User: The site I want to bind is a greasy helical groove with charges along its rim. A binder has to fill the groove with side chains of the right size, yet still satisfy the charges and the exposed backbone groups. The target is bacterial inosine-5'-monophosphate dehydrogenase, possibly one domain of it, and the binder is a 90-residue minibinder.
Target: MYSPAKFASMIGKSVRTLQRWDLEGVFVAHRNQKNRRFYTHDQYLEYLGIKASEDKAKIVVYARVSSANQKQDLQNQIEALEKFCLANGYAVSEWCNEIGSGLNYKRKIFNRILEEIEMGKISKLVIAHKDRFVRFGLNILKALLKLMAVKLL
Starting binder: SEEEKIQARLRRLLKKQMKKVKRLGRKTKKLIESGAPKSEIKKTQKQHDQAMLDYIELVRQAREHGMNIHKYVRQYVKQIKYSIMLNDMQ

The predicted pose of the binder on its target:
Amino acid sequence: MYSPAKFASMIGKSVRTLQRWDLEGVFVAHRNQKNRRFYTHDQYLEYLGIKASEDKAKIVVYARVSSANQKQDLQNQIEALEKFCLANGYAVSEWCNEIGSGLNYKRKIFNRILEEIEMGKISKLVIAHKDRFVRFGLNILKALLKLMAVKLL
Amino acid sequence: SEEEKIQARLRRLLKKQMKKVKRLGRKTKKLIESGAPKSEIKKTQKQHDQAMLDYIELVRQAREHGMNIHKYVRQYVKQIKYSIMLNDMQ
């Protein structure tokens, strides 16, 4: 949970702006038992999505490992991708990761990303271990990304 | 007009090609479920992938001719999801 001061700093706005948005109903703050404003991490992600839809399509990072015993490997991938994005000046809109083997459930996040590509909402997609997709359809995915002007990194 | 004739032809080709994509997808699924040799499954998966690439090339041409491509892109995305499901079955 974030204080108004912290949240304002995170999105490059003033606390006064956050108060105005709350009063206008444009971006409504949560209230605690003392009626003080606070913001959630979900609201931070919501703000990033609104800003991207106003000017630019999203940059999405996706990382996946096949089992829970690879959780440290997943964390290592995320850290490497963070450094890559920082070095290239990419303002990542959404960090996505999945853990699991062989079940449709573990693909829910990736399937949602495909739907956003379909709708033209994504400009860049960064996939860890894209070489593993070559075996079962990386070419059919690449063709979609090319058609929809999505840069695969 | 000539543009309208091209668009009508592309609609027919897109419909025909998607039928081929779906047929090859179902064939691949049946081979996996029946425990067919991996070489046969891989051959049919390659045919399914190629049919998808042929389909999306038609979608690109349709866009070049001013057609709204949203429904064709949606069908292609559904087939990507189907292809992922087929791979997960193996």
What holds the starting design in place?

Model: Two binder helices do. On helix 2, D49, M52 and L53 sit on target I140, while I56 and R60 reach toward L147. On helix 3, Y76, V77 and I80 cover L114, I140 and L144, K81 pairs with E115, and D88 pairs with R107. Every structure and every ranking here comes from computation, and no experiment stands behind them. This design is the first reference.

User: Take I69P/Y76P, both on helix 3. I69 only grazes target L147, but Y76 packs on I140 and L144 and its side chain hydrogen-bonds to the backbone of I140. What happens?

Model: The variant is inferior by the score, so the reference stays. P69 has no steady contact, P76 only brushes L144, and the binder shifts. Proline disrupts helices, which probably hurts here, though the pair doesn't show which change matters more.

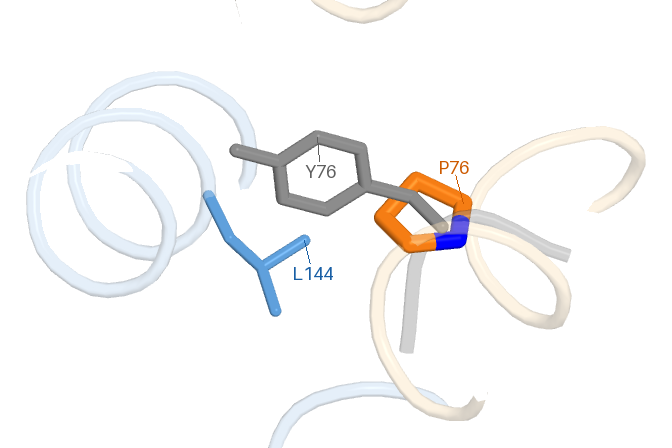
Y76P near target L144, with the old side chain gray, the new one orange and the target blue. Throughout, dashed lines are the polar contacts of just the one model drawn; the description keeps to bonds found in a majority of the models.

User: Next is I56M/I80P. I56, on helix 2, packs on A143, L144 and L147; I80, on helix 3, packs on L114, I140 and L144.

Model: This one is predicted to bind worse, and the reference is kept. M56 holds all three of the old contacts, whereas P80 holds none, and K81 loses its salt bridge with E115. That points to the proline as the likelier culprit, without proving it.

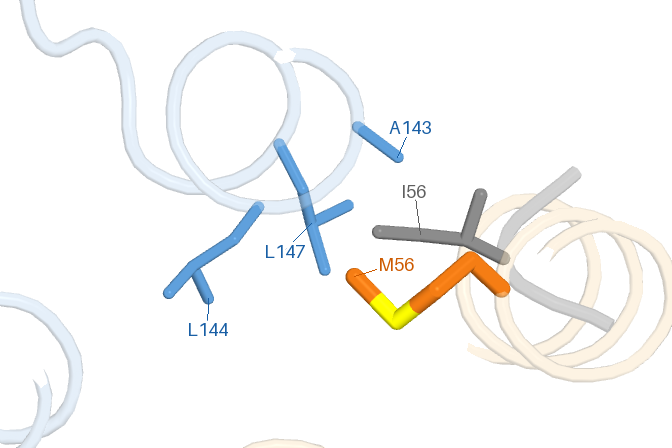
I56M beside target residues A143, L144 and L147.

User: What about a lysine at the tyrosine position, as H70Q/Y76K? H70 grazes E118, and Y76 has the I140 and L144 contacts you described.

Model: A large predicted loss, so the reference is unchanged. Q70 touches nothing steadily and K76 barely meets I140. Nearby, I56 and V77 lose L144, and I80 loses L114. A likely reason is that lysine's charge is poorly suited to a greasy patch.

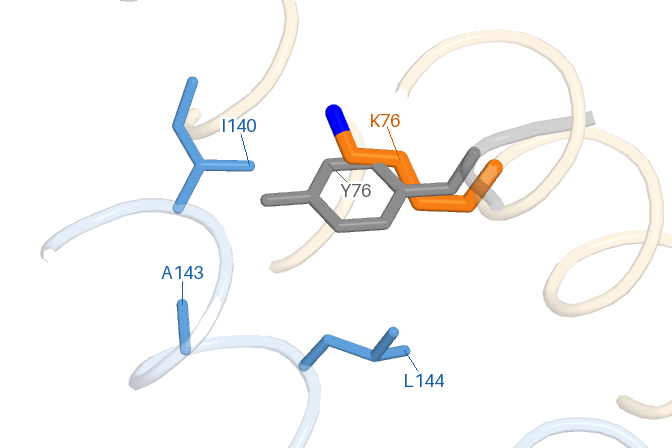
Y76K near target residues I140, A143 and L144.

User: Now R74N/N87I, both on helix 3. R74 packs on E118 and N87 on F136.

Model: The score hardly moves, and the reference is retained. N74 still packs on E118 and adds a side-chain hydrogen bond to it, while I87 covers F136 and R135. Both positions keep their main partners, which may be why little changes.

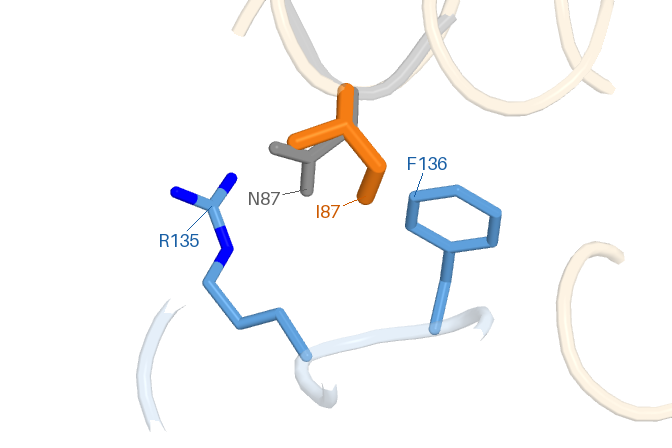
N87I at target residues R135 and F136.

User: On helix 2, consider M52V/L53W. Both original residues pack on I140.

Model: It is expected to be a weaker binder than the reference, which stands. V52 remains on I140, but W53 moves to A143 and the binder settles differently. I56 then loses L144 and R60 loses L147, while I69 gains L147. Tryptophan's bulk may be too much here, though V52 can't be ruled out as a contributor.

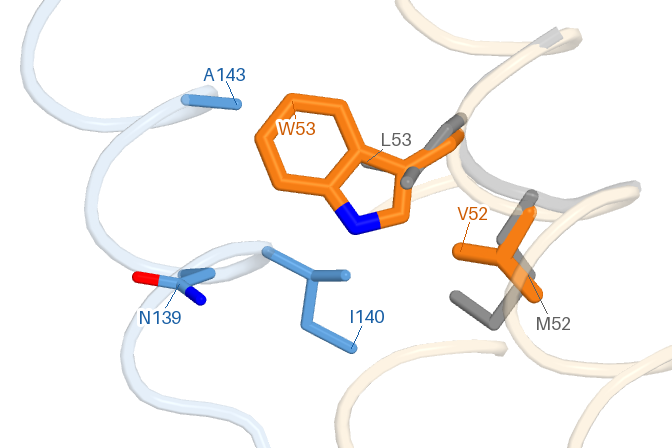
M52V and L53W near target residues N139, I140 and A143.

User: Suppose Y76K comes with V77N instead. V77 packs on L114 and L144, next to the tyrosine's contacts.

Model: The variant falls far below the reference by the score and is dropped. The prediction doesn't settle on a trustworthy placement, so there are no new contacts to read. Putting a charge and a polar amide where two greasy contacts were is a plausible cause.

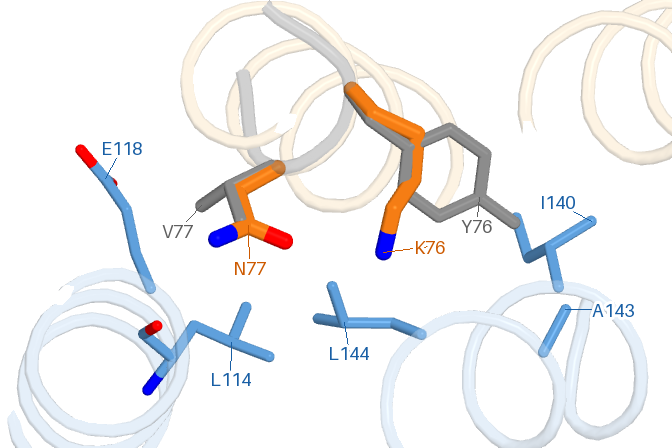
Y76K and V77N near target residues L114, E118, I140, A143 and L144.

User: Then go greasier, with V77F/K81L. K81 packs on N111 and forms a salt bridge with E115.

Model: Also inferior by the score, so the reference holds. F77 keeps L114 and L144 and adds E118, while L81 packs on F110. The binder moves, I56 loses A143 and L144, and I80 trades L114 for L141. D88 gains a salt bridge with R64, but E115 has lost its positive partner, which may be part of the cost.

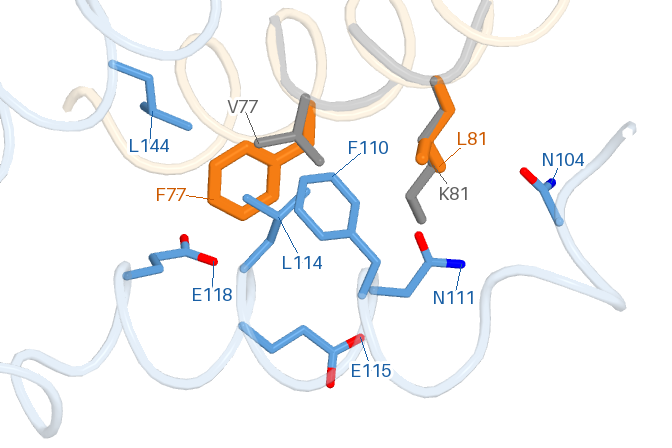
V77F and K81L among target residues N104, F110, N111, L114, E115, E118 and L144.

User: Toward the end of helix 3, try I84T/D88S. I84 packs on R107 and F110; D88 packs on G102 and pairs with R107.

Model: There is no real difference in predicted binding, and the reference remains. T84 packs on Y105, and S88 only grazes L103 and Y105. The contacts don't explain why losing a salt bridge costs so little.

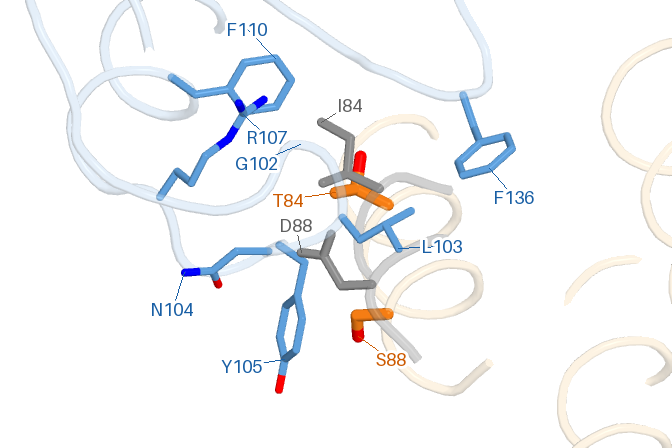
I84T and D88S near target residues G102, L103, N104, Y105, R107, F110 and F136.

User: What does trimming do, as I56A/S83A? I56 packs on A143, L144 and L147, while S83 brushes F136 and I140.

Model: The variant is superior by the score and becomes the new reference. A56 only grazes A143 and L147, and A83 only grazes I140. Meanwhile V59 now packs on L147, and D88 adds a salt bridge with R64. The smaller side chain at 56 may let its neighbors sit better, but the two changes came together.

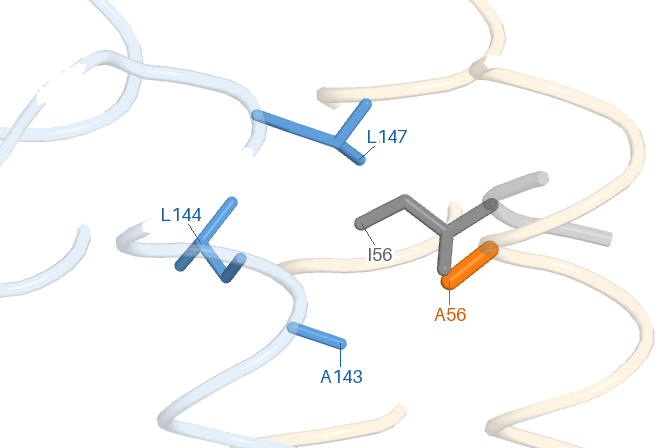
I56A beside target residues A143, L144 and L147.

User: Building on that, D49Q/I84T. D49 packs on I140, and in this reference I84 touches R107, F110 and V134.

Model: This is a predicted gain, and the variant takes over as the reference. The side chain of Q49 hydrogen-bonds to the backbone of F136 and packs on F136 and I140. T84 holds R107 and F110 and swaps V134 for F133, while M85, D88 and M89 all reach Y105. I80 lets go of I140. Replacing a charge with a longer, neutral, polar side chain probably helps at 49, though T84 may share the credit.

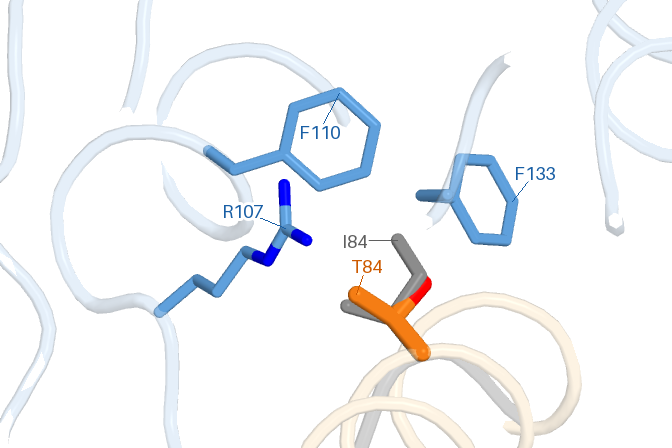
I84T near target residues R107, F110 and F133.

User: With that as the reference, how does I80W/M85I do? I80 now packs on L114 and L144, and M85 on Y105 and K106.

Model: Much worse by prediction, so the reference stays put. W80 touches more of the target, namely F110, L114, V134, I140 and L141, but I85 has no steady contact. The binder shifts, Q49 loses its hydrogen bond and R74 loses E118. Tryptophan is perhaps too large for this spot, and extra contacts don't make up for it.

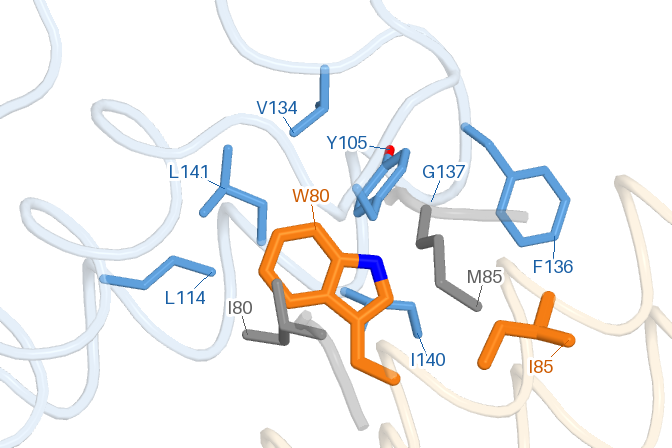
I80W and M85I near target residues Y105, L114, V134, F136, G137, I140 and L141.

User: A gentler pair is I80L/K81L. K81 packs on N111 and E115 and keeps its salt bridge with E115.

Model: Another large predicted loss, and the reference is not replaced. L80 moves to I140 and L141. L81 packs on F110, N111 and L114, and its backbone hydrogen-bonds to N104. T84 loses F133, M85 loses Y105, and D88 loses R64. As with the earlier K81L, E115 is left without its positive partner, a likely part of the problem.

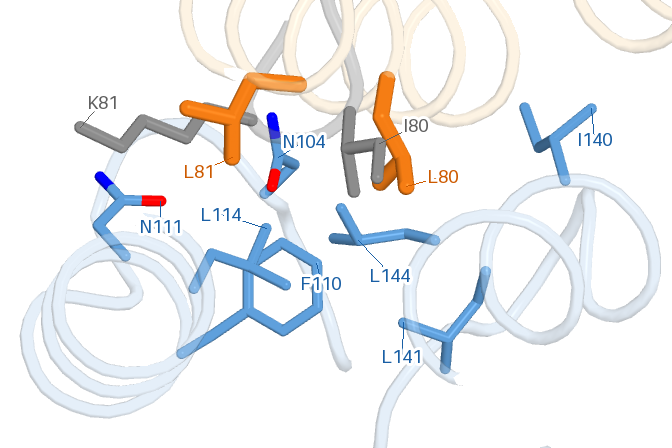
I80L and K81L among target residues N104, F110, N111, L114, I140, L141 and L144.

User: Now Y76M/M89W. Y76 still has I140 and L144, including the backbone hydrogen bond, and M89 packs on Y105.

Model: It comes out level with the reference, which is kept. M76 packs on L144 and L147. W89 covers G102, L103 and N104, and its side chain hydrogen-bonds to the backbone of Y105. Methionine is uncharged and greasy, which may be why this spot accepts it more readily than lysine, though W89 could be compensating.

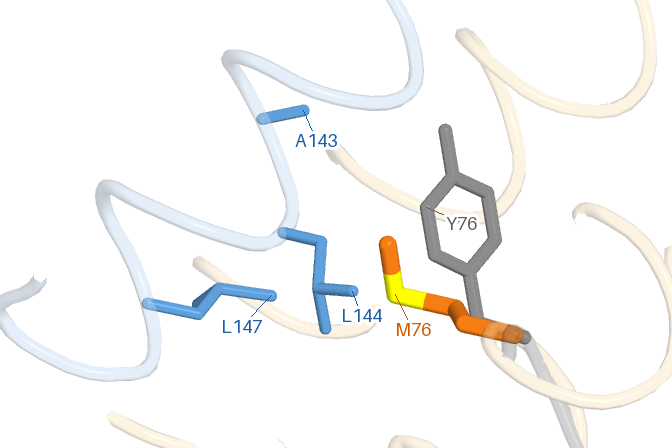
Y76M near target residues A143, L144 and L147.

User: And an acid in the groove, I80E/M89Q? I80 packs on L114 and L144, M89 on Y105.

Model: The variant is predicted to bind worse, so the reference survives. E80 packs on L114, I140 and L141, and its side chain hydrogen-bonds to the backbone of L141, but Q89 merely grazes L103. T84 and M85 lose F133 and Y105. A negative charge among greasy residues is probably costly, even with a hydrogen bond.

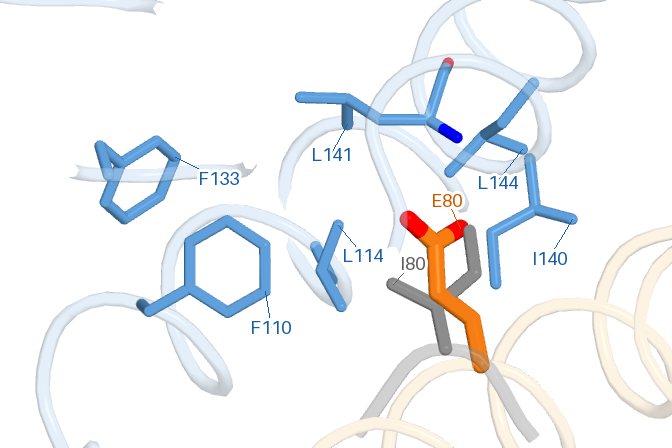
I80E near target residues F110, L114, F133, I140, L141 and L144.

User: Finally, Y76M/I80Y, with the same starting contacts at both positions.

Model: A weaker binder is expected, and the reference is not displaced. M76 packs on A143 and L144. Y80 spreads over F110, L114, G137, I140 and L141, and its side chain hydrogen-bonds to the backbone of F136 and G137. Q49, however, loses its own bond to F136, and T84 loses F133. Since Y76M was level in other company, the bulk at 80 is the likelier cause.

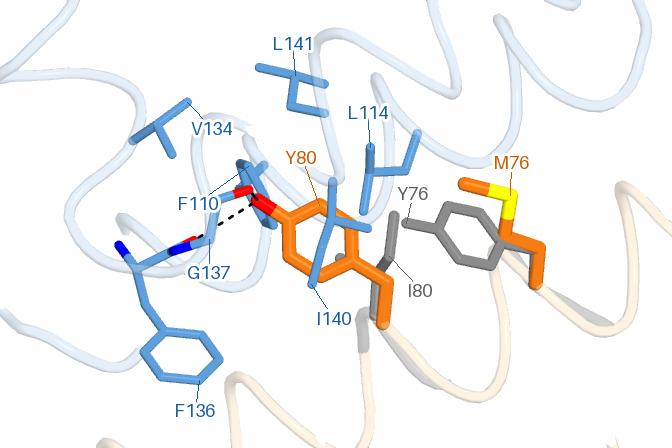
Y76M and I80Y near target residues F110, L114, V134, F136, G137, I140 and L141.

User: So which design stands at the end, and what does this target want from a binder?

Model: The best is the variant carrying I56A/S83A and D49Q/I84T, which is predicted to bind better than the starting design.
Final binder: SEEEKIQARLRRLLKKQMKKVKRLGRKTKKLIESGAPKSEIKKTQKQHQQAMLDYAELVRQAREHGMNIHKYVRQYVKQIKYATMLNDMQ

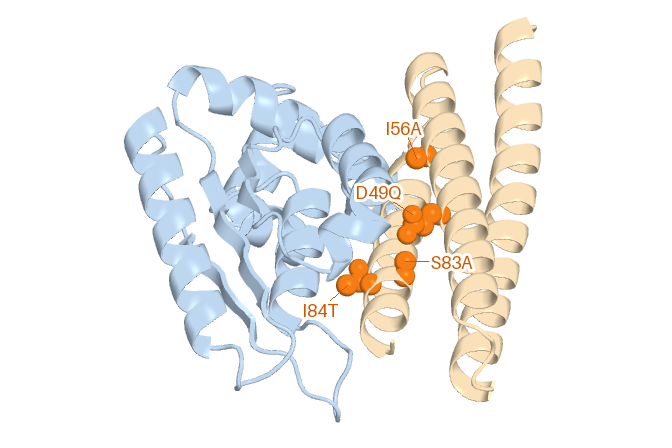
The whole final complex, with the target pale blue, the binder pale orange and the side chains that differ from the start as orange spheres.

The predictions favor a snug, greasy core on helix 3. Position 80 is the strictest: proline, tryptophan, leucine, glutamate and tyrosine all appear in losing variants, so isoleucine is the safe choice, though each came with a second change. Position 77 also looks best as valine, since asparagine and phenylalanine both sit in losing pairs. At 76, tyrosine suits I140 and L144, methionine may be tolerated, and lysine and proline are best avoided.

Around that core, keep a positive charge at 81 to face E115; both variants with leucine there lose. On helix 2, the predictions favor a small residue at 56 and a neutral hydrogen-bonding one at 49, and suggest leaving M52 and L53 alone. Threonine at 84 appears in one level variant and one gain. Positions 74, 87 and 88 look forgiving, on one test each, and 89 accepts tryptophan in a level pair.

The broader lesson is that more contacts don't guarantee a better prediction. Large side chains at 80 touch more of the target and still lose, while a smaller one at 56 touches less and sits in a winning pair. What seems to count is whether the neighbors keep their places.